Mutational analysis of a nanobody against a Thermoprotei protein

The target is a dinitrogenase iron-molybdenum cofactor biosynthesis domain-containing protein from Thermoprotei.

Target sequence: MKVAAPVAKRGKELLLFPHFGRAPYFAFAEVEEGKVISVEVVENSYKEHEHGRGGGVLGLILSRKPECLVALGMGERAFEQLAEEGVKVYFYPSKEGEMPPFEQAIEAVVSGKLKEATEAVEAEEEHRGHHNRNEE

Starting nanobody, numbered sequentially rather than by an antibody scheme: QVQLQESGGGLVQPGGSLRLSCAASGTTDNTFLMGWYRQAPGKERELVASILGLRTTTYAESVEGRFTISRDNVKNTLYLQMNSLKPEDTAMYYCRDGVRNSWGQGTQVTVSS

Predicted complex (target, then binder):
Amino acid sequence: MKVAAPVAKRGKELLLFPHFGRAPYFAFAEVEEGKVISVEVVENSYKEHEHGRGGGVLGLILSRKPECLVALGMGERAFEQLAEEGVKVYFYPSKEGEMPPFEQAIEAVVSGKLKEATEAVEAEEEHRGHHNRNEE
Amino acid sequence: QVQLQESGGGLVQPGGSLRLSCAASGTTDNTFLMGWYRQAPGKERELVASILGLRTTTYAESVEGRFTISRDNVKNTLYLQMNSLKPEDTAMYYCRDGVRNSWGQGTQVTVSS
């Protein structure tokens, strides 16, 4: 099972990043028998601004063929596009400004503590101020 | 580019202890997932223990409670403390960087009655 997440780096830690489309990296964990066996970390070259084009953040994610994605939030368009491509989306609970450890989010998905989302959840203070909402 | 060097293997009696070390050198940032694997003759390589981030550890059922994985991020060294060793723990032990999929050369552990 491959699980994706938007992340930031802090020393030897990967942390969930609140703003889905502006995450500095995406991490892809391979999970076998409930254990993380490998992690790929990919720089998000689209993190500074959305251009309203497909092939940006979603292209980066979908090219790795994750089965699941766990995030703190995302825009409605991004959620719908991931769901249409068969990616199961999960939202990890967090407080404003908190960046939970990546491994805690993976464990919550794998253990069944999180349920597959049926609609987008906006991150706290996620702004729709960009002019093309379909990227988030 | 990370290079991994294992040490600390050897011959030990059943019930004994060993501590394996894995020194990482080269580009040691991004070592978010580190692990110990082992391979006995005629068997497939199997995960023994892993550490993700600073403290999230996973163990094979056969070693849980007897082995402890840890890391020293100042020395860039991964450890495996092996207690209550059994003949079935006899194997070549490998250190792995699970981000780069890089492996050490291995260190032999032999538990002989």
């Amino acid at each position: 099972m491959k699980v994706a997440a938007p992340v930031a780096k802090r020393g030897k830690e990967l942390l969930l990043f609140p703003h889905f489309g502006r995450a500095p990296y995406f991490a892809f964990a391979e999970v076998e028998e409930g254990k993380v066996i490998s992690v790929e970390v990919v720089e998000n070259s689209y993190k500074e601004h959305e251009h309203g084009r497909g092939g940006g953040v979603l292209g980066l994610i979908l090219s790795r063929k994750p089965e699941c994605l766990v995030a703190l939030g995302m825009g409605e368009r991004a959620f719908e596009q991931l769901a249409e491509e068969g990616v199961k989306v999960y939202f990890y609970p967090s407080k404003e400004g908190e960046m939970p450890p990546f491994e805690q989010a993976i464990e919550a998905v794998v253990s069944g503590k999180l349920k597959e989302a049926t609609e987008a959840v906006e991150a706290e203070e996620e702004h729709r101020g960009h002019h093309n909402r379909n990227e988030e | 580019q990370v290079q991994l060097q294992e040490s600390g293997g050897g011959l030990v009696q059943p019930g004994g202890s060993l501590r394996l070390s894995c020194a990482a050198s080269g580009t040691t940032d991004n070592t978010f997932l580190m692990g110990w694997y082992r391979q006995a003759p005629g068997k497939e390589r199997e995960l023994v223990a892993s550490i993700l981030g600073l403290r999230t550890t996973t163990y094979a059922e056969s070693v849980e409670g007897r082995f402890t994985i840890s890391r020293d991020n100042v020395k860039n060294t991964l450890y495996l403390q092996m207690n209550s060793l059994k003949p079935e723990d006899t194997a070549m032990y490998y250190c792995r960087d699970g981000v780069r999929n890089s492996w050490g050369q291995g260190t032999q552990v032999t538990v002989s009655s």

All structures and changes in binding described here are computational predictions, not laboratory measurements.

1. Scoring of L33G with L52V places the variant far below the parent sequence, initially the starting nanobody, in predicted binding. In the parent, L33 in CDR1 lies against the target strand from V36 to V39, and L52 in CDR2 meets target V36 and E103. The variant has no reliable binding geometry. Removing one side chain and shortening the other probably uncovers this largely nonpolar strand, although the two effects cannot be separated.

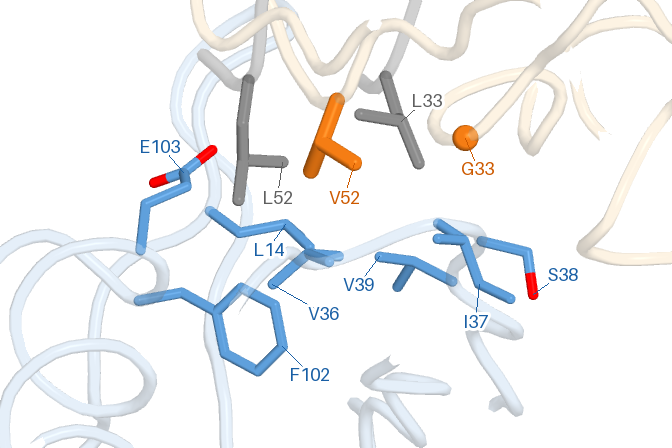
L33G and L52V near target V36 to V39 and E103, with old side chains in gray, new ones in orange and target residues in blue. These views use one predicted model apiece and draw its polar contacts as dashes; only those that persist from model to model count as bonds in the text.

2. In the F32Y and T58D variant, predicted recognition of the target is much poorer than in the parent sequence. F32 in CDR1 normally sits among target K9, K12, E13, L14 and V41, while T58 in CDR2 rests on target K35. An aspartate might be expected to pair with that lysine, but no dependable complex emerges. Either the added hydroxyl or the new charge could be responsible.

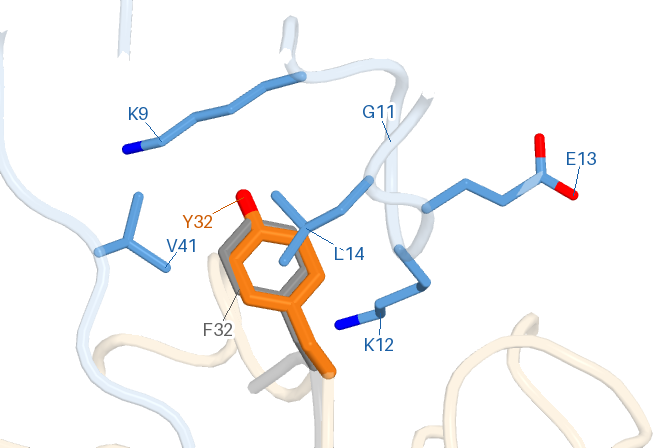
F32Y beside target K9, K12, E13, L14 and V41.

3. The L33N and S50T variant's modelled grip on the target is far looser than before. S50 in CDR2 only grazes target V36 in the parent, whereas L33 covers the strand from that residue to V39. The variant cannot be placed with confidence. Asparagine is close to leucine in size but polar, so lost hydrophobic packing is a plausible cause, though S50T may contribute.

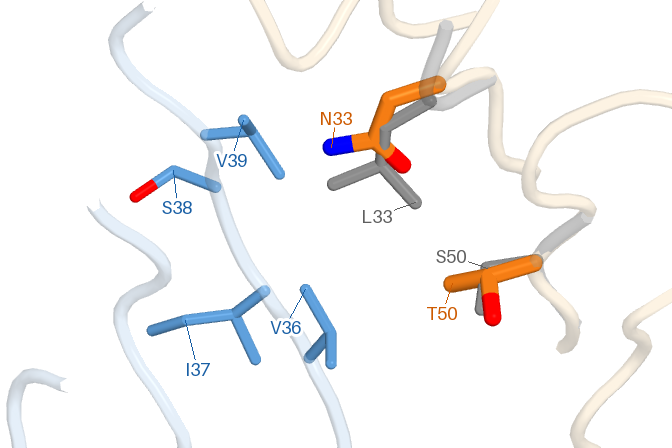
L33N and S50T, laid onto the parent's pose, beside target V36 to V39.

4. With S50M and G53D applied in CDR2, binding is predicted to be greatly reduced. Both original residues are small and make only glancing contact, S50 with target V36 and G53 with target K12 and E103. The new contacts are uncertain, but methionine may crowd the interface, and aspartate may be repelled by target E103.

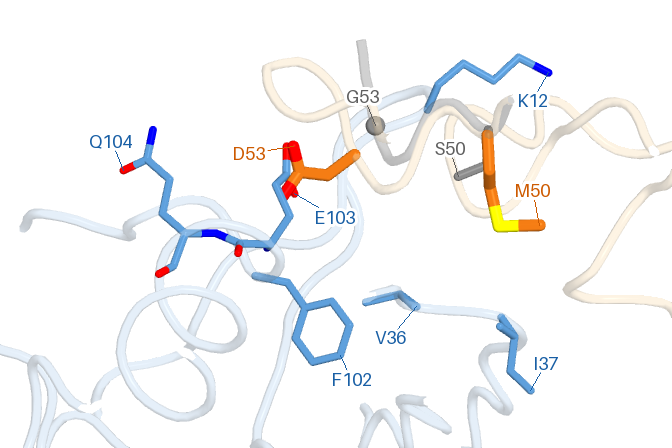
S50M and G53D, laid onto the parent's pose, near target K12, V36 and E103.

5. The binder receives F32W, and the computed outcome is a steep decline in binding. The parent's phenyl ring fits between target L14 and V41 and the long side chains of target K9, K12 and E13, while tryptophan yields no trustworthy arrangement. This single mutation shows that aromatic character is not enough, perhaps because the larger indole does not fit the same space.

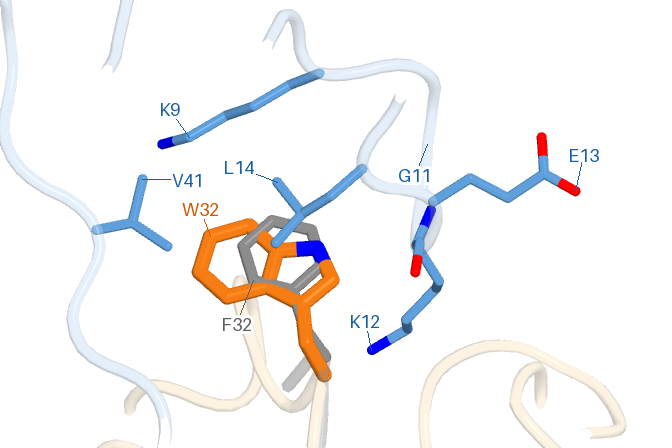
F32W among target K9, K12, E13, L14 and V41.

6. Following V99I in CDR3, predicted binding is sharply reduced. V99 merely brushes target V39 in the parent, and the variant settles into no convincing complex. So light a contact does not explain why one added methylene group costs so much.

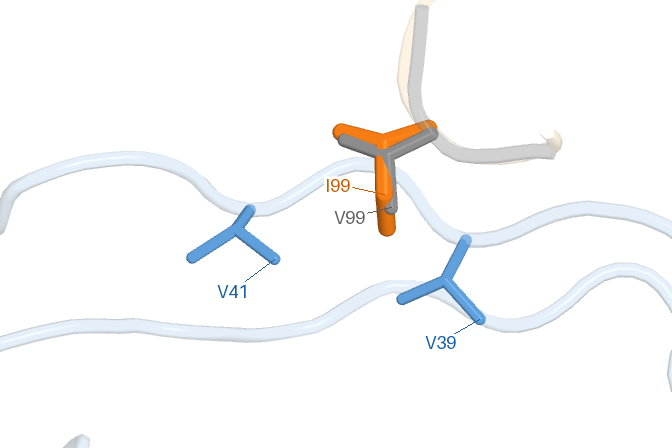
V99I near target V39 and V41.

7. Scoring of F32L with G98R puts expected binding far below that of the parent sequence. G98 in CDR3 normally forms a backbone-to-backbone hydrogen bond with target V39, a close approach that a bulky arginine could obstruct. Leucine meanwhile keeps position 32 hydrophobic but gives up the flat ring lying against target L14 and V41. With no reliable structure for the variant, both explanations remain inferences.

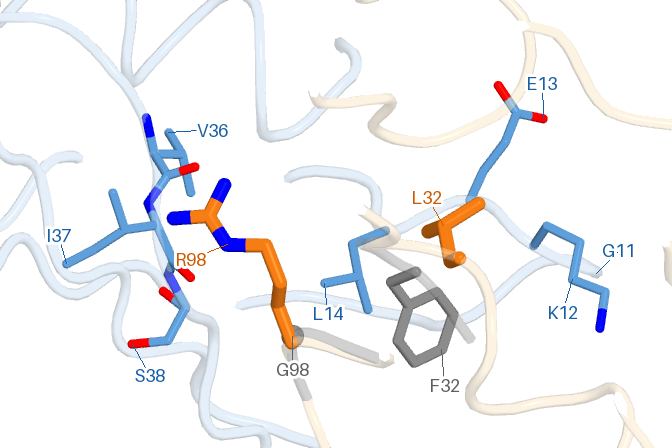
F32L and G98R, laid onto the parent's pose, with target K12 to L14 and V36 to S38.

8. In the L54G and T58S variant, modelled recognition of the target is improved. Both CDR2 mutations lighten existing contacts: L54 leans on target E13 and T58 on target K35, whereas G54 and S58 hardly reach them. Next door, the backbone of binder Y59 gains a hydrogen bond to target K35. Smaller residues may let the loop settle better against this charged surface, though neither mutation can be credited alone. Both are carried into the new parent sequence.

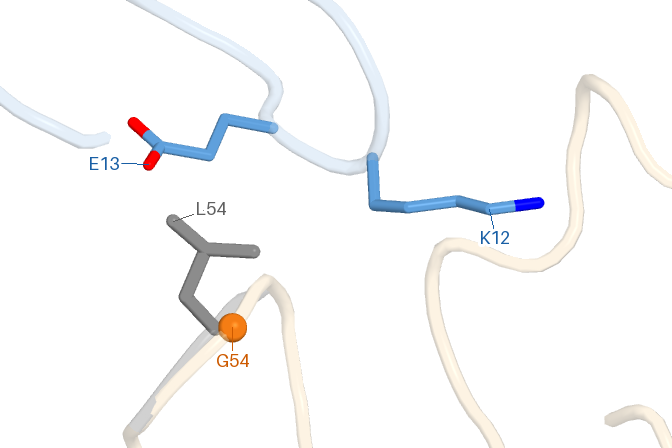
L54G beside target K12 and E13.

9. The F32I variant's predicted grip is looser than that of the new parent. Isoleucine retains contact with target L14 but loses the ring's contacts with target K9, K12, E13 and V41. A shorter, branched side chain apparently cannot span the site, despite being hydrophobic.

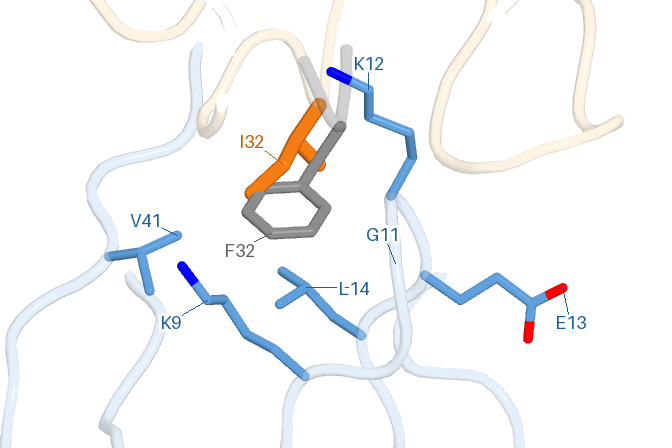
F32I among target K9, K12, E13, L14 and V41.

10. With L33T and Y59F applied, binding is expected to be severely reduced. No well-defined complex is obtained. Y59 in CDR2 bonds to target K35 through its backbone, which phenylalanine could in principle also do. Suspicion therefore falls on the small, polar threonine replacing L33 along target V36 to V39, consistent with the earlier glycine and asparagine variants, although none isolates this position.

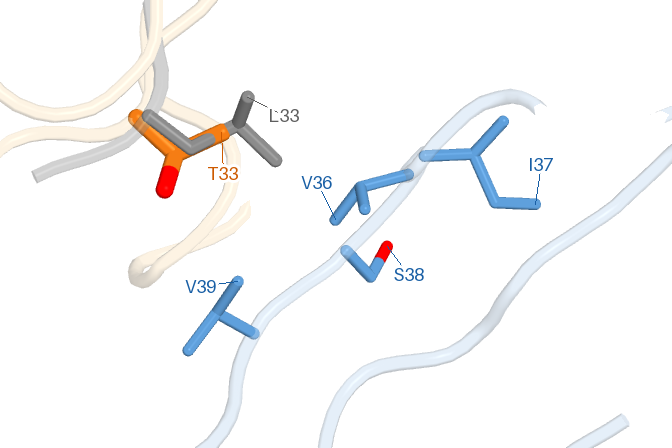
L33T, laid onto the parent's pose, beside target V36 to V39.

11. The binder receives F32Y and G53L, and the predicted outcome is a decline in binding. Y32 keeps only target L14 and V41 from the former contacts of F32. L53 now packs against target E13, L14, F102 and E103, and binder R55 gains a salt bridge with target E103. However, binder T28 and T31 lose their hydrogen bonds to target K12, as does Y59 to target K35. The added packing seems not to compensate for the disturbed CDR1 contacts.

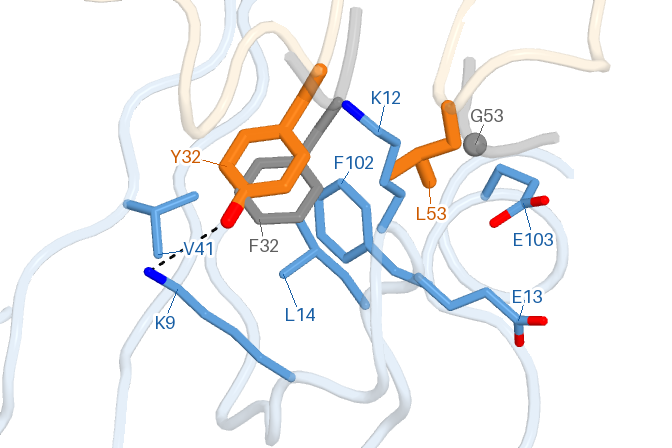
F32Y and G53L with target K12, E13, L14, V41, F102 and E103.

12. Following R100T in CDR3, computed binding is enhanced. Neither the arginine nor the threonine touches the target consistently, so direct contacts do not account for the gain. R100T joins L54G and T58S in the parent sequence.

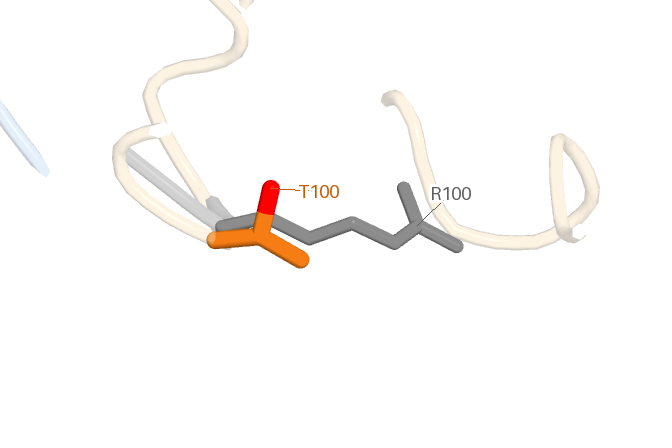
R100T, with no target residue close enough to be drawn.

13. Scoring of Y59R places its predicted binding above that of the parent sequence. R59 has no persistent target contact, and the backbone hydrogen bond to target K35 disappears. Elsewhere, binder R55 comes to lie against target E103 and Q104, and S58 against target K35. In exchange, F32 loses contact with target E13, L52 with target V36, and T56 its hydrogen bond to target E103. The benefit is probably indirect, arising from a repositioned CDR2, and Y59R is carried forward.

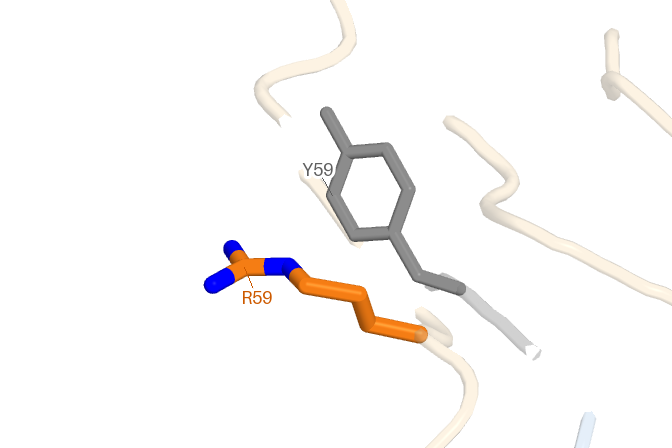
Y59R, with no target residue near enough to appear.

14. In the T28L and N30H variant, predicted recognition is poorer than in the parent sequence. Both CDR1 positions keep their hydrogen bonds, the backbone of residue 28 to target K12 and residue 30 to target K9. The contacts thus leave the decline unexplained.

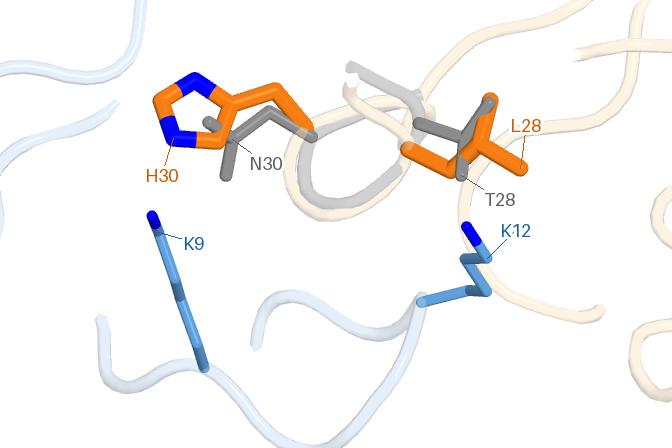
T28L and N30H beside target K9 and K12.

15. The G98A and V99T variant's modelled grip is looser than before. A98 loses the backbone hydrogen bond to target V39 and only skims target I37 to V39. T99, like valine, makes marginal contact with target V39, against which binder L52 now packs. Together with the G98R variant, this suggests that a side chain at position 98 hinders backbone pairing, although V99T may share the responsibility.

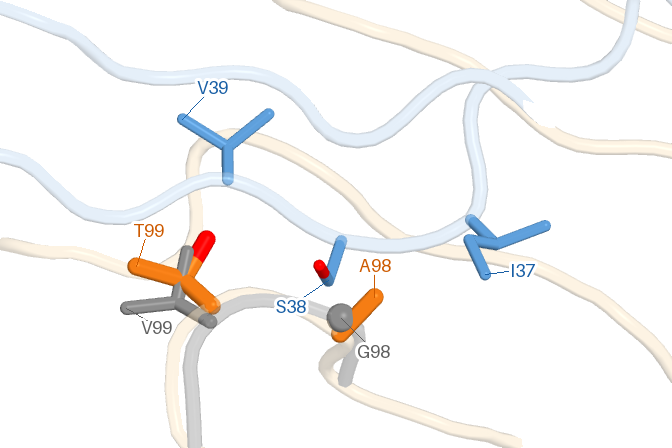
G98A and V99T beside target I37, S38 and V39.

The best design overall is variant 13, which carries L54G, T58S, Y59R and R100T. Its interface is modelled with confidence, and its predicted binding is far better than that of the starting nanobody.

Final sequence: QVQLQESGGGLVQPGGSLRLSCAASGTTDNTFLMGWYRQAPGKERELVASILGGRTTSRAESVEGRFTISRDNVKNTLYLQMNSLKPEDTAMYYCRDGVTNSWGQGTQVTVSS

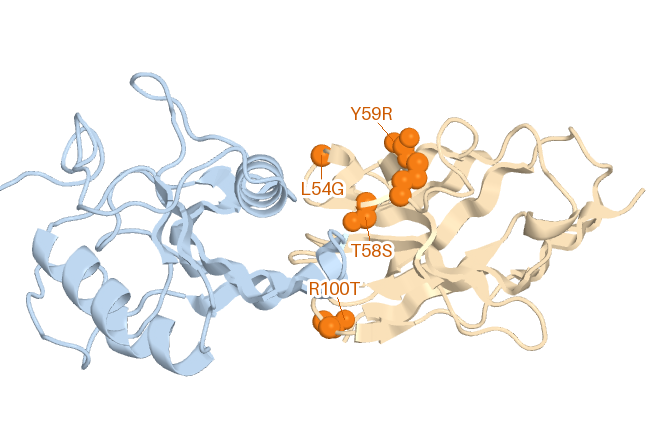
The final complex, with the target in pale blue, the binder in pale orange and side chains that differ from the start as orange spheres.

The predictions favor a binder that holds the target strand from V36 to V39 by both nonpolar packing and hydrogen bonds to its backbone. In the final design, L33 supplies the packing, while S58, R96 and G98 bond to the backbone of target V36, I37 and V39, respectively. Alongside, F32 fits among target K9, K12, L14 and V41, flanked by hydrogen bonds from T28, N30 and T31 to those lysines. Phenylalanine is preferred at position 32: tryptophan and isoleucine each fare worse alone, and tyrosine and leucine do so in combination with other mutations.

In CDR2, where L52 and R55 meet the target helix around E103, the predictions favor the small G54 and S58 together, along with arginine at 59. In CDR3 they prefer threonine to arginine at 100. These gains appear largely indirect. They argue against small or polar residues at 33, any side chain at 98, and the replacements tried at 28, 30, 50, 52 and 53, although that evidence comes from paired mutations. Valine is best retained at 99, where even isoleucine is strongly disfavored.